# An antibody Fv against a Citricoccus glutaredoxin family protein

Our target was a glutaredoxin family protein from Citricoccus, possibly just one domain of it: MSDSSPDIMLLTRPECHLCAAARTTVARVCAEHGVAWREVSTTEEPALGERHSEEIPVLFIDGVQRDFWSIDADRLARLITAARTARQDPTP

Our starting binder was this antibody Fv: VH: EVQLVESGGGLVQPGGSLRLSCAASGLDDQNIFGRWVRQAPGKGLEWVSLISGSGTTYYADSVKGRFIISRHNSKNILYLQMNSLRAEDTAVYFCARFDHRYGKFVWGQGTAVTVSA VL: DIQLTQSPSFLSASVGDRVTITCRASQGIYNKLAWYQQKPGRAPKLLIYAVSILVSGVPSRFSGSGSGTVFTLTISSLQPEDFATYYCQQYYDHPYTFGQGTKLEIK

Numbering runs sequentially along each chain. Binder residues carry VH or VL, and all others are the target's.

The site lay mostly on loops. VH faced R13 to L18 and the acidic stretch from E50 to I56, while VL mainly faced D67 to R75. Between the chains sat the hydrophobic L18 and W69. Every structure and effect on binding here was computed, and none was measured.

## The CDR loops across the site

We began with VH S52T, VH G53N and VL Y30N, a mutant predicted to be strongly deleterious. It gave no reliable model of the complex. Originally, VH S52 had grazed the target, the backbone of VH G53 had hydrogen-bonded to E50 and S53, and VL Y30 had rested against R75. Crowding at the glycine or loss of the ring might have been responsible.

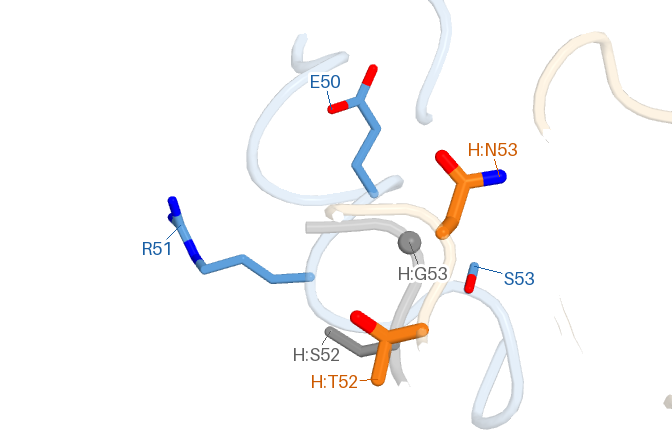
VH G53N and VH S52T beside E50, R51 and S53, with old side chains gray, new ones orange and target residues blue. In every panel, a dashed line is a polar contact in that particular model; the text goes by what most predictions agree on, which may be fewer bonds.

Next came VH G34M, VL I53N and VL Y91Q, also predicted to be highly deleterious, with no dependable pose. VH G34 and VL I53 had only brushed E54 and S70, respectively, whereas VL Y91 had packed against F68 and W69. Glutamine offers those rings a polar amide, but the three swaps could not be judged separately.

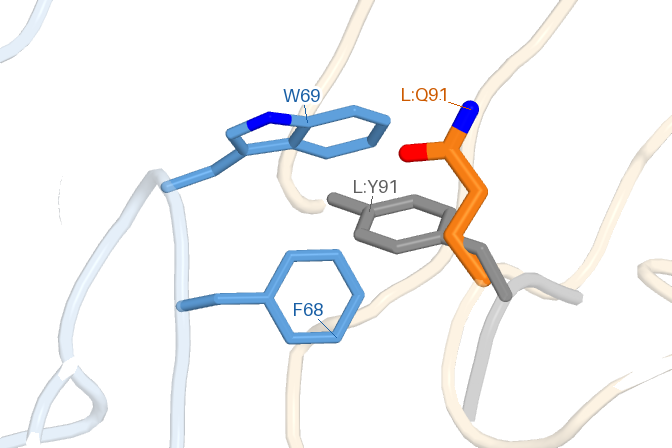
VL Y91Q with F68 and W69, the mutant laid onto the earlier design's pose.

VH G103L, on its own, was predicted to be severely deleterious. This CDR-H3 glycine had hardly touched H17, yet with leucine the binder could not be placed confidently. Glycine fits tight spaces and allows unusual backbone angles, and the loop may have needed either property.

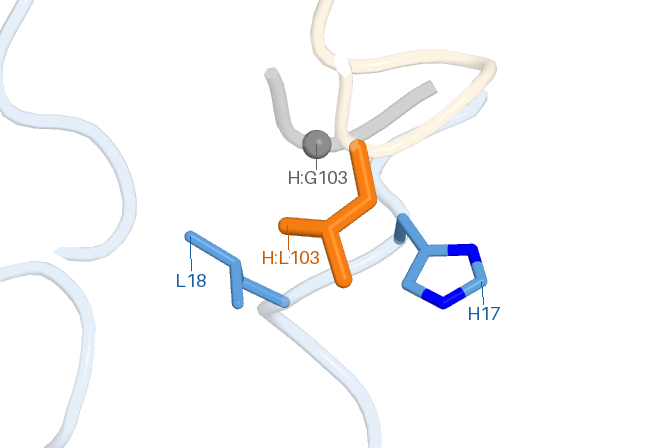
VH G103L near H17 and L18.

For VH G34Y, the prediction was again strongly deleterious, and the pose uncertain. The glycine's faint contact with E54 explained little. Both mutants with a large residue here had now lost their pose, suggesting little room at this spot in CDR-H1.

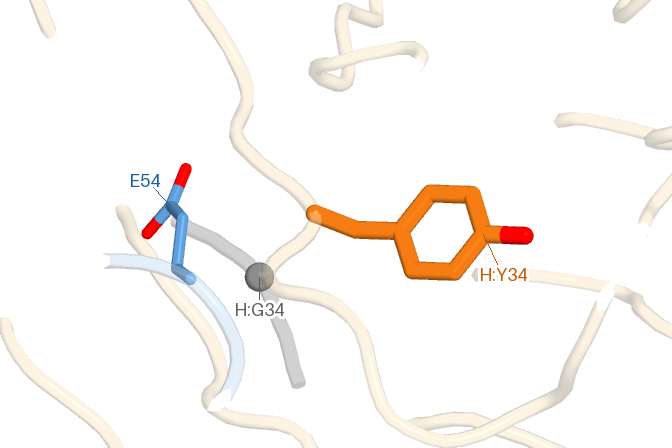
VH G34Y near E54.

Combining VH F98I, VH Y102T and VL Y96R was predicted to be very deleterious, and no trustworthy complex emerged. VH F98 had packed on L18 and W69, while VH Y102 had skimmed H17 and VL Y96 had skimmed E55 and F68. Removing three rings and adding a charge may have unsettled the loops.

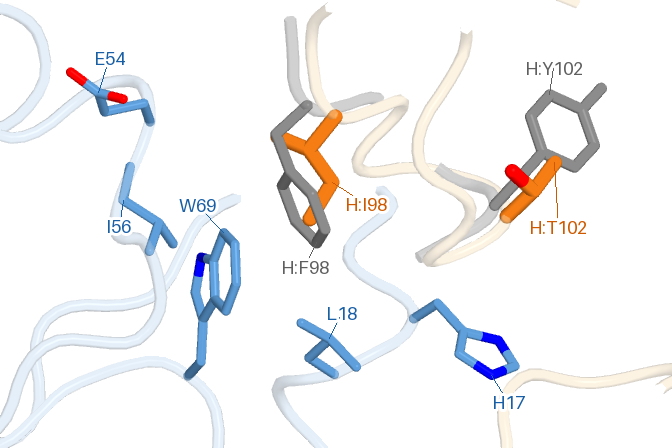
VH F98I and VH Y102T with H17, L18, E54, I56 and W69.

## Around E54 and W69

Then came VH L50Y in CDR-H2, predicted to be strongly beneficial. Leucine had scarcely reached E54, but tyrosine packed against it and formed a hydrogen bond. VH F98 also engaged E54 and VH N31 bonded to E50, although VH G53 lost its backbone bonds. A longer side chain with a polar tip plausibly suited this acidic loop. This mutant became the best design so far.

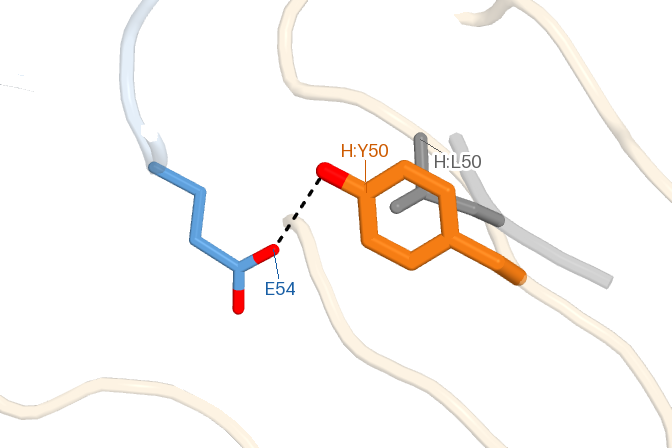
VH L50Y beside E54.

On that background, VH F98M was predicted to be neutral. Methionine kept the packing on E54 and W69 but gave up the L18 contact and a backbone hydrogen bond to E54. Meanwhile VH G53 regained its bond to S53, so losses and gains may have balanced. The swap was not kept.

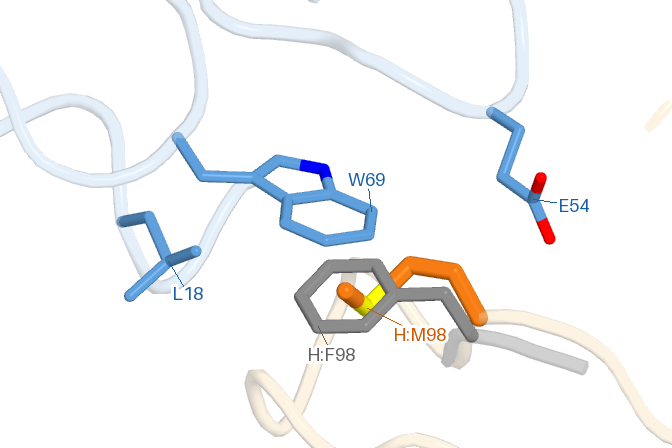
VH F98M with L18, E54 and W69.

The single swap VL Y91A in CDR-L3 was predicted to be deleterious. Tyrosine had covered both F68 and W69, and alanine reached only W69. Across the interface, VH Y50 switched its hydrogen bond from E54 to S53, VH G53 recovered its backbone bonds, and VH N31 and VH H100 lost bonds to E50 and E54. In this setting, the ring was apparently worth keeping.

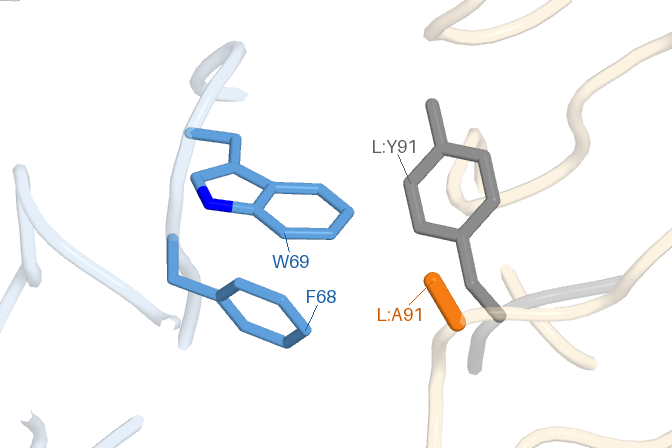
VL Y91A with F68 and W69.

What about VH F98M and VL Y91A together with VL Y49L? That mutant was predicted to be beneficial. At the framework position VL 49, tyrosine had packed on L18, whereas leucine packed on W69, joining VH M98 and VL A91. VH Y50 again bonded to S53 instead of E54. Perhaps the smaller side chains fitted around the tryptophan better as a set. VL Y49L was never tried alone, so it could not take the credit. All three swaps joined VH L50Y in the best design so far.

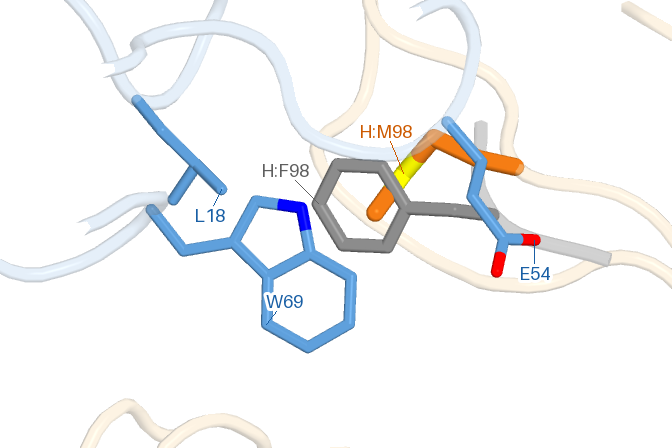
VH F98M with L18, E54 and W69.

From there, VH S52T, VH M98F and VH R101P gave a deleterious prediction. Phenylalanine recovered the L18 contact, threonine remained as peripheral as serine, and proline packed on E15 as arginine had. However, VH H100 lost its hydrogen bond to the backbone of I56. A rigid proline next door might have distorted CDR-H3, though no swap was isolated.

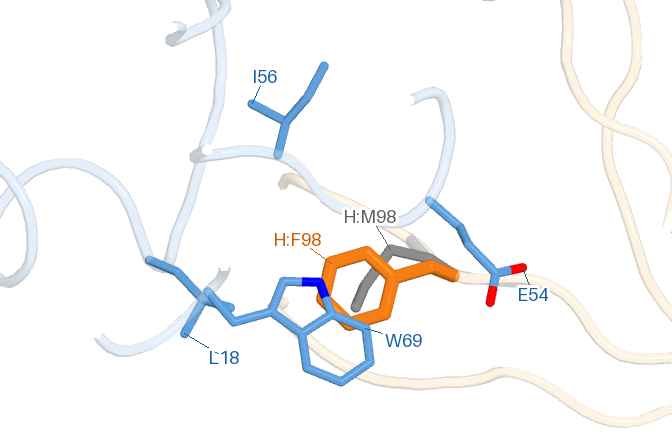
VH M98F with L18, E54, I56 and W69.

## The polar loops and the rim

VH D28T in CDR-H1 came out neutral in the prediction. Aspartate had formed a salt bridge with R13 while sitting near the like-charged E15. Threonine hydrogen-bonded to R13 without that repulsion, and VH R101 gained a salt bridge and a backbone bond to E15. The trade seemed even, and the aspartate stayed.

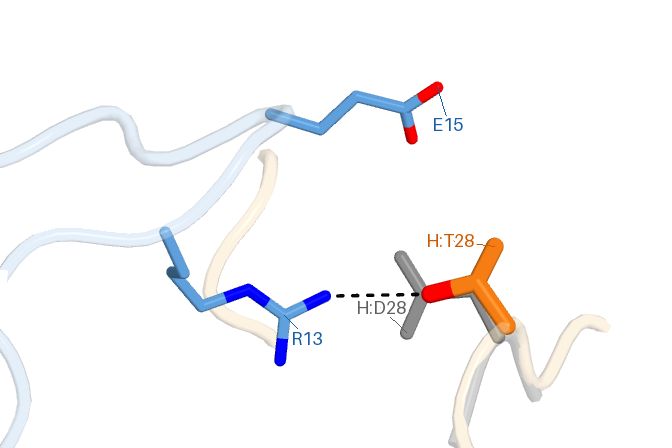
VH D28T beside R13 and E15.

Adding just a methyl group, with VH G53A, was predicted to be deleterious. The backbone bonds to E50 and S53 survived, and alanine even packed on E50, but VH N31 lost its own packing there. Together with the earlier asparagine mutant, this hinted at a close fit that favored glycine.

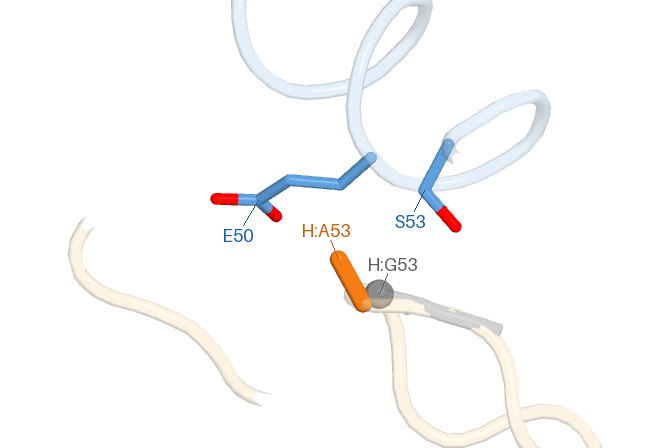
VH G53A beside E50 and S53.

The mutant carrying VH R35K, VH S52E and VL L49P was predicted to be severely deleterious and had no credible pose. Each swap carried a chemical risk. Lysine might not reproduce the salt bridge from VH R35 to E54, glutamate brought negative charge near E50, and proline replaced a leucine that had packed on W69.

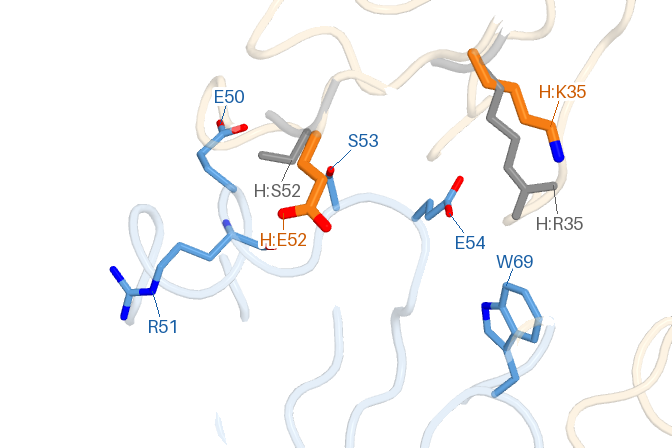
VH S52E and VH R35K with E50, R51, S53, E54 and W69, the mutant laid onto the earlier design's pose.

In CDR-L2, VL I53V had a neutral predicted effect. Isoleucine had by now come to pack on L18, and the shorter valine only grazed L18 and S70. That contact evidently contributed little, and the swap was not carried forward.

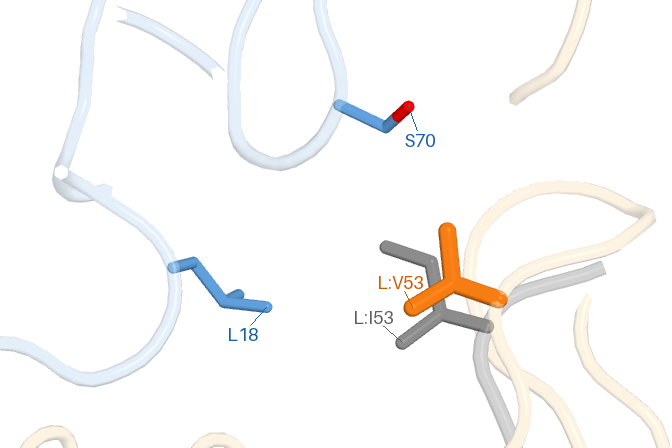
VL I53V near L18 and S70.

In CDR-L1, VL N31Y was predicted to be strongly deleterious. Asparagine had hydrogen-bonded to the backbone of S70, while tyrosine lost that bond and lay against D72. A compact amide probably matched the exposed backbone better than a bulky ring could.

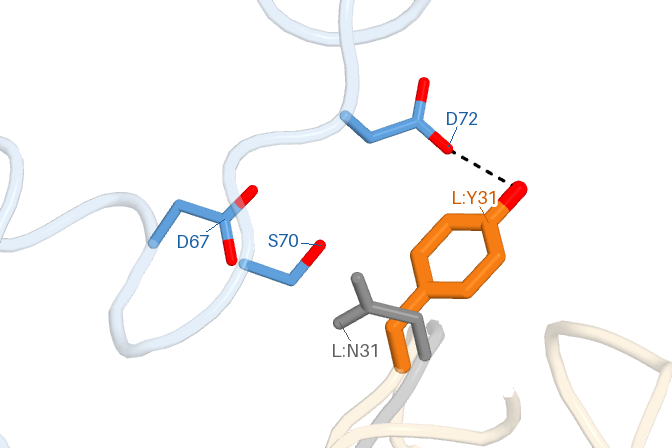
VL N31Y with D67, S70 and D72.

## The rings facing S53 and E54

The reverse swap, VH Y50L, was predicted to be deleterious. Leucine lost the hydrogen bond to S53 and made only glancing contact with E54. Tyrosine had therefore been preferred in two backgrounds, packing on E54 in both, whichever residue received its hydrogen bond.

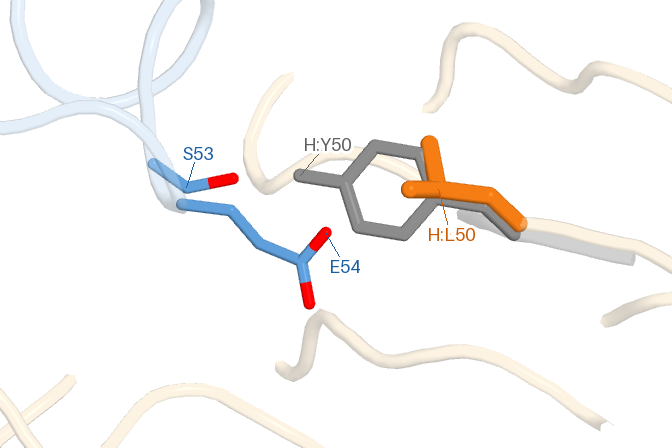
VH Y50L beside S53 and E54.

With VH F33L, VH Y50F and VH F105M, the predicted effect was highly deleterious, and the pose could not be trusted. VH F33 had packed on S53 and E54, VH Y50 had bonded to S53, and VH F105 had packed on E54 and W69. Two rings and a hydroxyl went at once, so their individual worth remained unknown.

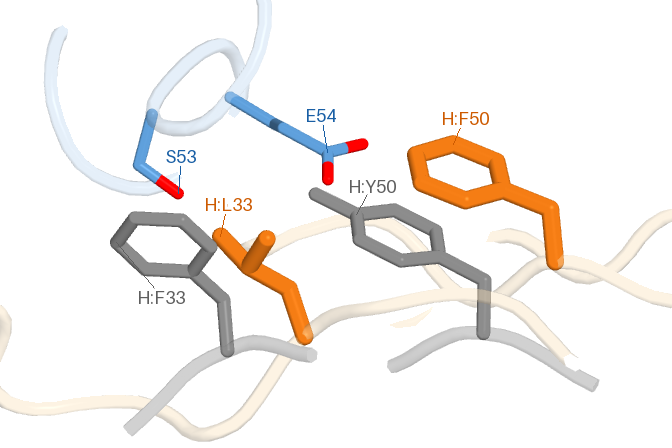
VH F33L and VH Y50F with S53 and E54.

VH F33Y, VL L49Y and VL A91Q together were predicted to be strongly deleterious. VH Y33 kept the packing on S53 and E54, and VL Q91 still touched W69, but VL Y49 packed on L18 in place of W69. CDR-H2 lost hydrogen bonds to S53 and E50, along with packing on E50. The added bulk may have shifted the binder, though no single swap could be blamed.

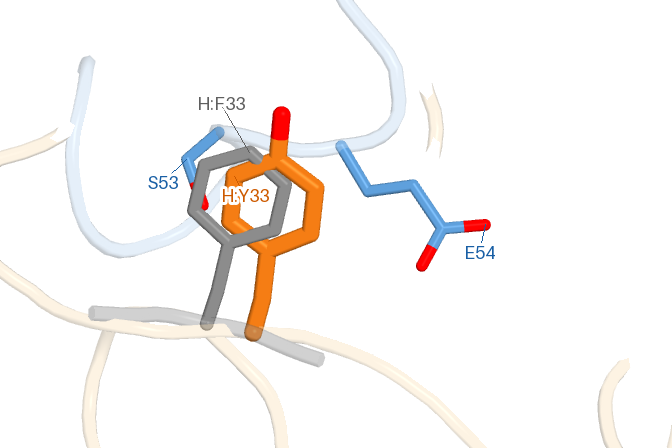
VH F33Y beside S53 and E54.

## The whole interface

The best design overall carried VH L50Y, VH F98M, VL Y49L and VL Y91A. It had a confidently modelled interface and was predicted to bind far better than the starting Fv.

Its sequence was: VH: EVQLVESGGGLVQPGGSLRLSCAASGLDDQNIFGRWVRQAPGKGLEWVSYISGSGTTYYADSVKGRFIISRHNSKNILYLQMNSLRAEDTAVYFCARMDHRYGKFVWGQGTAVTVSA VL: DIQLTQSPSFLSASVGDRVTITCRASQGIYNKLAWYQQKPGRAPKLLILAVSILVSGVPSRFSGSGSGTVFTLTISSLQPEDFATYYCQQAYDHPYTFGQGTKLEIK

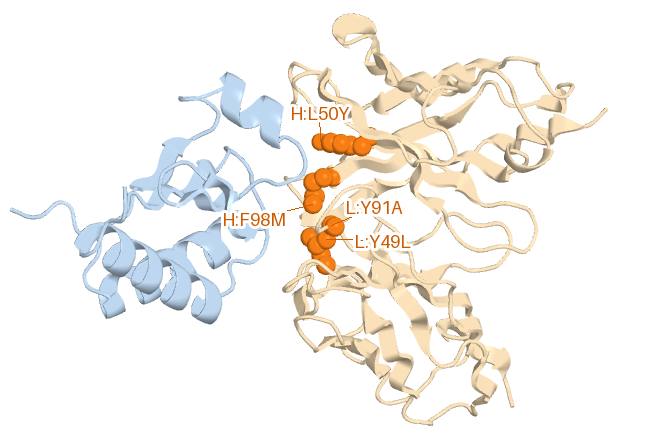
The whole final complex, with the target pale blue, the binder pale orange and side chains that differ from the start as orange spheres.

So what did this target want? Most clearly, the predictions favored tyrosine at VH 50, able to pack on E54 and hydrogen-bond within that loop. Around it were the ring of VH F33 and the positive charge of VH R35, with VH H100 reaching the target's backbone, though none of these was tested alone.

Around W69, the predictions favored the nonpolar set of VH M98, VL L49 and VL A91, alongside VH F105. That preference belonged to the combination, since the methionine alone was neutral and the alanine alone deleterious.

At the rim, they favored a small hydrogen-bonding side chain at VL 31 for the backbone of S70, while VL K32 paired with D67 and VH D29 with R13. VH 28 tolerated threonine, and VL 53 tolerated valine.

What the predictions argued against was bulk at VL 31 and side chains in place of the glycines at VH 34, VH 53 and VH 103, even where the glycine hardly touched the target.